Engineer: W63 stands out on this target, the aryl-sulfate sulfotransferase from Alphaproteobacteria, possibly just one domain of it. What surrounds it?

Analyst: Mostly small and greasy helix residues: A20, F21, A24, V58, I60, L61, A64 and L65. Charge sits close by, with E18, D23 and E49 acidic and R27, R57 and R68 basic. Everything here, structures and outcomes alike, is computed; no assay stands behind it.

Engineer: These are the chains, the second being a three-helix minibinder and our first baseline.
Target: MRKRSLTISGHRTSIALEPAFWDALERMAASRGLTVPQLIARIDEERAEPNLSSSLRVAILGWALSERL
Starting binder: SEREKKELIRIFGRRSLKDPEEYRRAIKRVIKRVVRAAKRNLGKFEILMEAARILLEAAKAAAAEQGVEDEDDEEFERLMREAEEEYARRLS

A model of the two together, with the target as the first chain:
Amino acid sequence: MRKRSLTISGHRTSIALEPAFWDALERMAASRGLTVPQLIARIDEERAEPNLSSSLRVAILGWALSERL
Amino acid sequence: SEREKKELIRIFGRRSLKDPEEYRRAIKRVIKRVVRAAKRNLGKFEILMEAARILLEAAKAAAAEQGVEDEDDEEFERLMREAEEEYARRLS
């Protein structure tokens, strides 16, 4: 578990994810031409879960299971 | 993968089901999908295998809370270990 403090949509937010999932977010953001905070903000707007970390894990696993870059 | 996304949301969003045994079975179905996907997509192998390990630990924790022992935990650990060994051979 690795905790990072990021500014998301103008607010400081602390997020804890496994290191491999941080790597996945970086790869997802790069392939979309976004920064990691920008990607997280978009996932947060589409939130399927009340908890942001849970929403990120779902998005990351969905991406990993797809053929998308 | 809209279908896969919906199944993931159901499992993660619920955090538990009315029937805890159904919850554990659902987790194990997802583990099998994840390991198979990792074998097909080596560019995402490490991410997918980490997800599989997290899911197996969640299933073990749920079983422990209910005082049961899942007979197939060793089978899943072997499945994942064999996939990792195959991945390592392909990189060499």
């Amino acid at each position: 578990m690795r905790k990072r403090s990021l500014t998301i949509s103008g607010h400081r937010t602390s997020i804890a994810l496994e290191p491999a999932f941080w790597d996945a977010l970086e790869r997802m953001a790069a392939s979309r031409g976004l920064t990691v905070p920008q990607l997280i903000a978009r996932i947060d707007e589409e939130r399927a879960e009340p908890n942001l970390s849970s929403s990120l894990r779902v998005a990351i696993l969905g991406w990993a299971l797809s053929e998308r870059l | 993968s809209e279908r896969e996304k919906k199944e993931l949301i159901r499992i993660f969003g619920r955090r538990s089901l009315k029937d805890p045994e159904e919850y554990r079975r659902a987790i194990k179905r997802v583990i099998k999908r994840v390991v198979r996907a990792a074998k097909r997509n080596l560019g995402k192998f490490e991410i997918l295998m980490e997800a599989a390990r997290i899911l197996l630990e969640a299933a073990k924790a749920a079983a422990a809370e209910q005082g049961v022992e899942d007979e197939d935990d060793e089978e899943f650990e072997r499945l994942m270990r064999e996939a990792e060994e195959e991945y390592a051979r392909r990189l060499s």

Analyst: In the starting model, the binder's K44 and I47 both rest against W63. K44, in the loop before helix 3, also hydrogen-bonds to the backbone of the target's W63, S66 and R68.

Engineer: First mutant: K5L on helix 1 with E50A on helix 3. What's the effect on binding?

Analyst: Positive, by prediction, so this pair becomes the baseline. K5 has no steady target contact, and neither does L5. E50 rests against the target's A20, while A50 only grazes it. Shedding charge near a nonpolar patch may help, but the two substitutions come together and can't be separated.

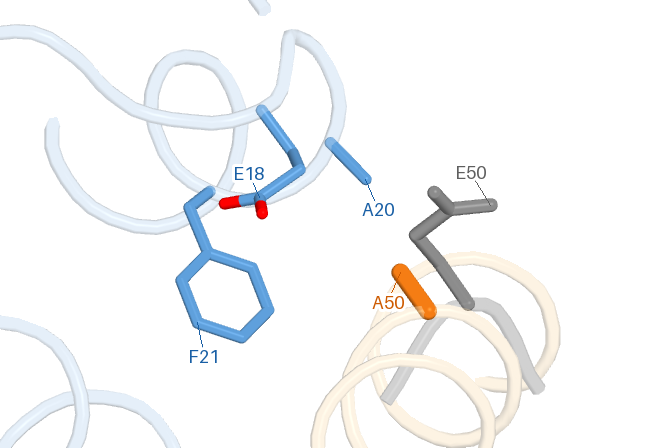
E50A in close-up, with the old side chain gray, the new one orange, and the target's E18, A20 and F21 blue. Here and below, any dashes link polar atoms that lie close in one sampled model; only those that persist from model to model count as bonds in the text.

Engineer: On that baseline, F12S, on helix 1. Upgrade or downgrade?

Analyst: A downgrade, and a large one, in the predictions; the baseline stays. F12 lies against the target's R57, V58 and L61 in the starting model, but has no steady contact in the current one, and S12 has none either. R10 gains a salt bridge to the target's E49, which evidently doesn't compensate. Losing a large hydrophobic side chain is the likely problem, though the contacts don't show it directly.

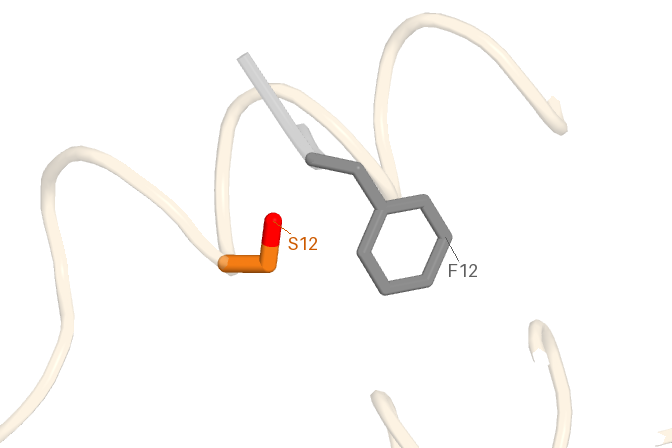
F12S in close-up, with no target residue near enough to be drawn.

Engineer: What happens to binding when the binder carries I47Q, on helix 3?

Analyst: It probably deteriorates sharply, and the baseline holds. I47 nestles against the target's A24, R27 and W63; for Q47 the model finds no reliable placement. A polar amide is probably a poor swap for a hydrophobic side chain here.

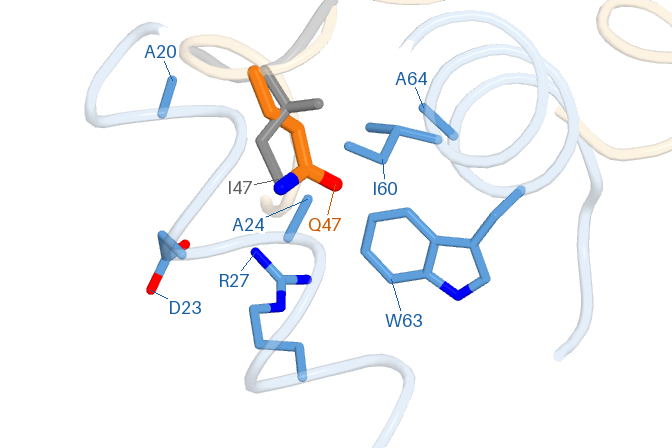
I47Q laid onto the earlier design's pose, with the target's A20, D23, A24, R27, I60, W63 and A64.

Engineer: Next, L5Y with K44G. Will they let the binder engage the target more strongly?

Analyst: No, far less strongly, according to the model, so neither is kept. L5 has no steady contact to lose. K44 has its hydrogen bonds to the backbone of W63 and S66, plus packing against W63 and A64, and glycine has no side chain to replace them. That may explain the drop, but L5Y could contribute too, and the mutant's pose is unreliable.

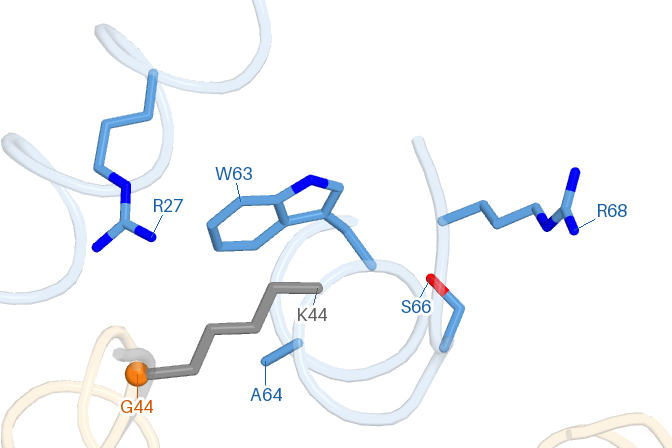
K44G laid onto the earlier design's pose, with the target's R27, W63, A64, S66 and R68.

Engineer: L48M, on helix 3. Its effect?

Analyst: Negative, strongly so by prediction; the baseline is unchanged. L48 sits against the target's A64 and L65, whereas M48 can't be placed with confidence. Both side chains are hydrophobic, so the shape of leucine may matter here.

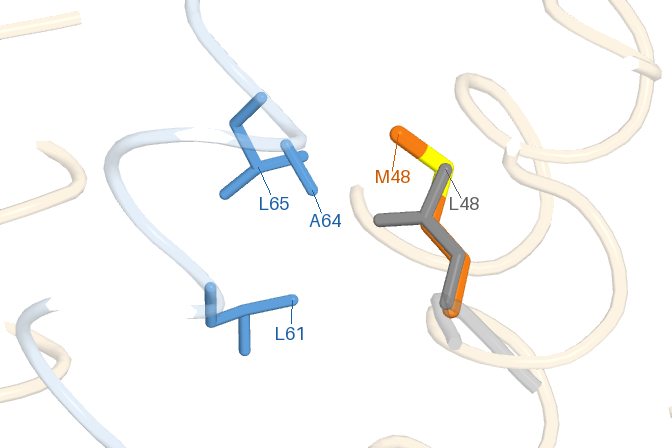
L48M in close-up, with the target's L61, A64 and L65.

Engineer: Beside it, A51G. Upgrade or downgrade?

Analyst: An upgrade, as modelled, and the new baseline. A51 rests against the target's F21; G51 merely brushes F21 and L61. Elsewhere, E4 now meets L65, R15 hydrogen-bonds to the backbone of A48, and I47 trades W63 for F21. Less bulk at 51 may let its neighbours settle better.

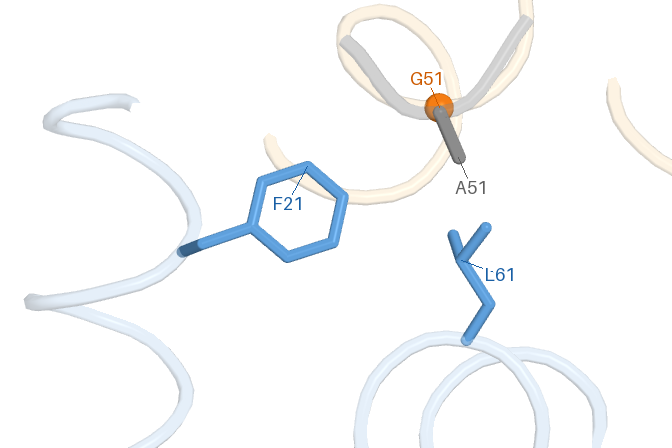
A51G in close-up, with the target's F21 and L61.

Engineer: With G51 in place, what happens to binding with L48P?

Analyst: It probably deteriorates, again by a wide margin, and the substitution is dropped. L48 still covers A64 and L65 in the baseline, and P48 has no dependable pose. Proline tends to disrupt a helix, which is a plausible cause.

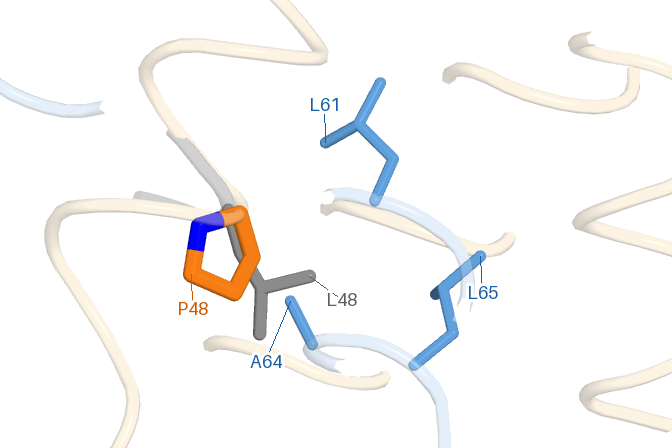
L48P laid onto the earlier design's pose, with the target's L61, A64 and L65.

Engineer: Then L48M once more, now beside G51. Will it strengthen the binder's hold?

Analyst: No, the hold is predicted to be weaker, though the loss is less severe than beside A51. The baseline stays. M48 keeps A64 but loses L65. I47 moves back onto W63, giving up A20, I60 and A64. Methionine seems a poorer fit than leucine in both settings.

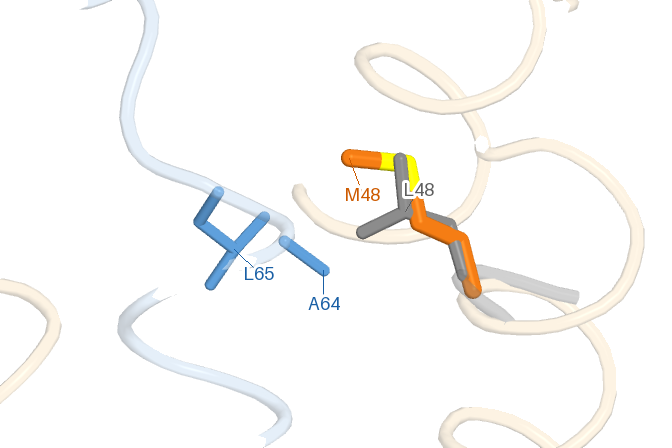
L48M in the G51 background, with the target's A64 and L65.

Engineer: I47V trims that neighbour. Its effect?

Analyst: Positive, in the predictions, and it becomes the baseline. I47 touches the target's A20, F21, A24, I60 and A64; V47 keeps the first three. Contact count alone would suggest a loss, so perhaps the smaller hydrophobic side chain simply fits with less strain.

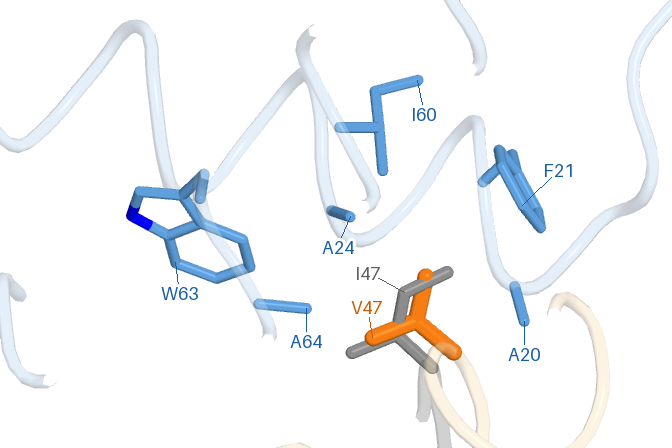
I47V in close-up, with the target's A20, F21, A24, I60, W63 and A64.

Engineer: L8I on helix 1 with I54V on helix 3: an upgrade or a downgrade?

Analyst: A downgrade, by prediction, so the baseline keeps L8 and I54. I8 holds the same two target residues as L8, V58 and L61. V54 only skims E18, where I54 covers both E18 and F21, and I9 loses A48. The lost hydrophobic contact at 54 may matter, but the pair can't be split.

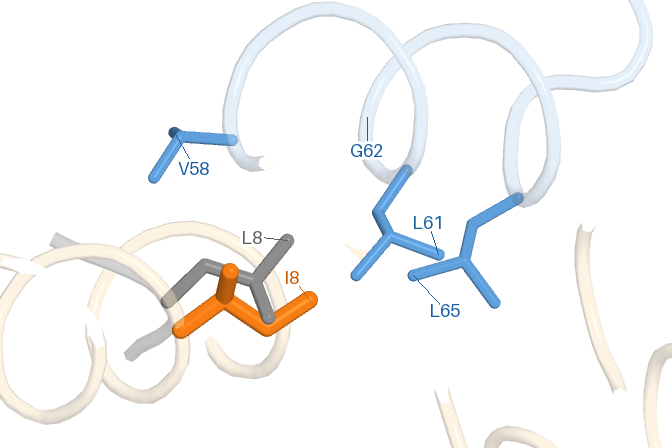
L8I in close-up, with the target's V58, L61, G62 and L65.

Engineer: K39R, on helix 2, keeps the positive charge. What happens to binding?

Analyst: It probably stays level, so the baseline is left as it is. Neither K39 nor R39 has a steady target contact, which fits a change that hardly registers.

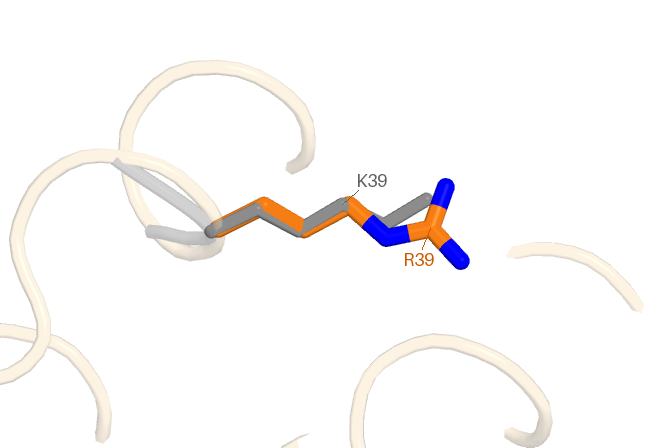
K39R in close-up, with no target residue near enough to be drawn.

Engineer: G43E, in the loop beside K44. Does the binder engage more strongly?

Analyst: No, less strongly, the model suggests, and G43 stays. The backbone of residue 43 hydrogen-bonds to the target's R27 in both versions, so the listed contacts don't explain the loss. The added bulk may strain the loop.

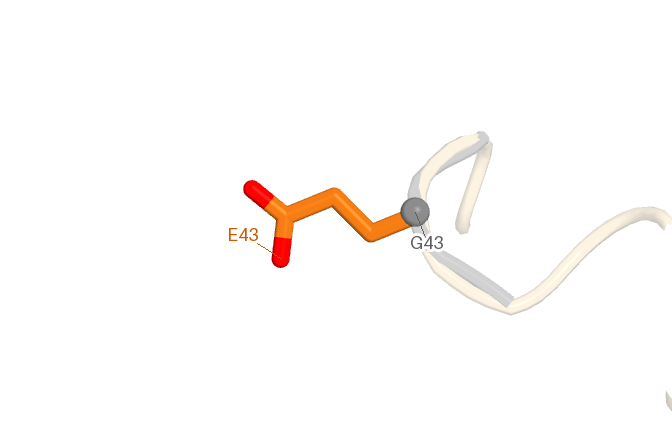
G43E in close-up, with no target residue near enough to be drawn.

Engineer: E46P, near the start of helix 3. In a word?

Analyst: Neutral, by prediction; the baseline doesn't change. E46 and P46 alike make only slight contact with the target's A20, so there is little interface to gain or lose.

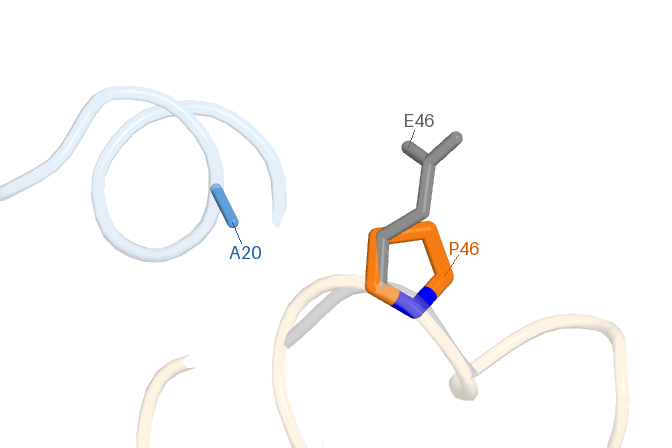
E46P in close-up, with the target's A20.

Engineer: R14P, in the loop after helix 1. Upgrade or downgrade?

Analyst: A downgrade, as computed, so R14 remains. Neither residue has a steady target contact, and the contacts offer no explanation. Proline's rigidity may disturb the loop.

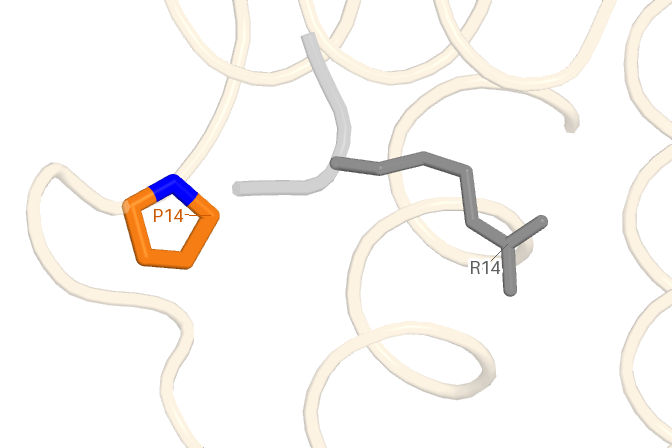
R14P, with the old binder laid onto the new pose and no target residue near enough to be drawn.

Engineer: K44E reverses the charge below W63. What happens to binding?

Analyst: It probably deteriorates, and K44 stays. E44 still rests against W63 and A64 and gains a salt bridge to the target's R27. But K44's hydrogen bonds to the backbone of W63, S66 and R68 vanish, as do I9's contact with A48, G43's bond to R27 and I54's contact with E18. One new salt bridge likely doesn't repay all that.

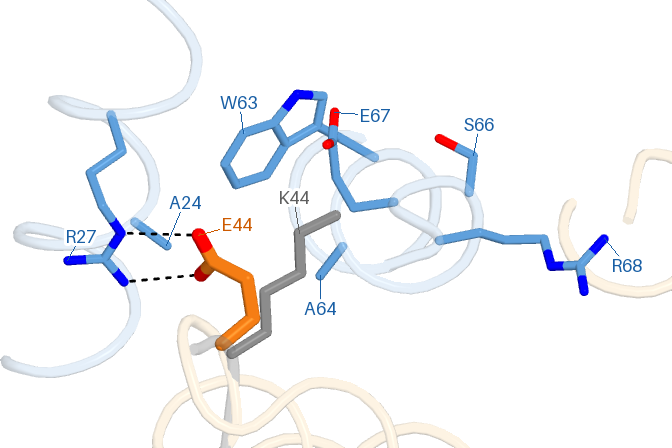
K44E in close-up, with the target's A24, R27, W63, A64, S66, E67 and R68.

Engineer: And V34L, on helix 2. Will it let the binder engage more strongly?

Analyst: Yes, more strongly, by prediction, and it joins the baseline. V34 and L34 both sit against the target's L65. The larger hydrophobic side chain probably covers that leucine better.

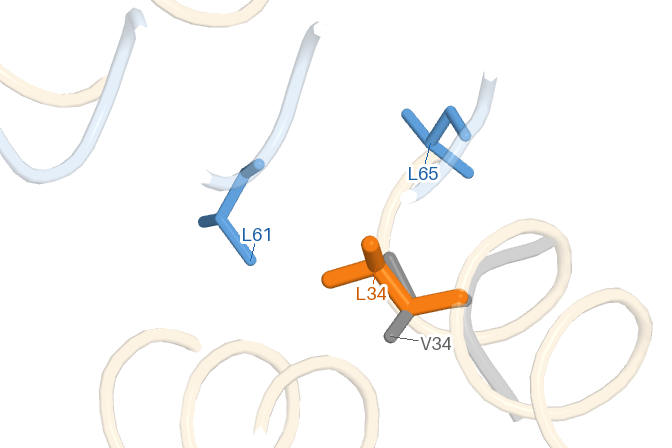
V34L in close-up, with the target's L61 and L65.

Engineer: So which design comes out on top?

Analyst: This last mutant, carrying K5L, V34L, I47V, E50A and A51G. It is predicted to be far better than the starting binder.
Best design: SERELKELIRIFGRRSLKDPEEYRRAIKRVIKRLVRAAKRNLGKFEVLMAGARILLEAAKAAAAEQGVEDEDDEEFERLMREAEEEYARRLS

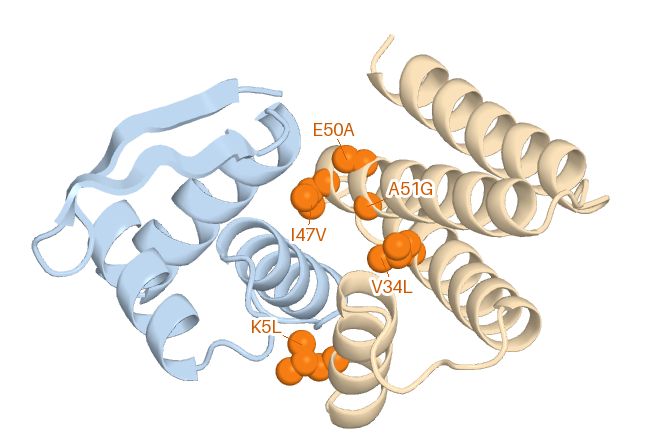
The whole final complex, with the target pale blue, the binder pale orange, and the side chains that differ from the start as orange spheres.

Engineer: What does this target want from a binder?

Analyst: The predictions favor a snug hydrophobic face on helix 3. Position 48 wants leucine: methionine loses twice and proline once. Position 47 wants a compact hydrophobic residue, with valine ahead of isoleucine and glutamine far behind. Glycine beats alanine at 51. Alanine at 50 is promising, but its gain is shared with K5L.

On the other helices, keep phenylalanine at 12 and leucine at 34. L8 and I54 are best left alone, though their replacements are only tested together.

In the loop, keep K44 for the backbone of W63, S66 and R68. Glutamate is worse there; glycine's failure is shared with L5Y. Keep G43 and R14 too, even though contacts don't explain why. Positions 39 and 46 tolerate the changes tried.

Above all, avoid polar replacements in the greasy patch, and don't judge a substitution by contact count alone.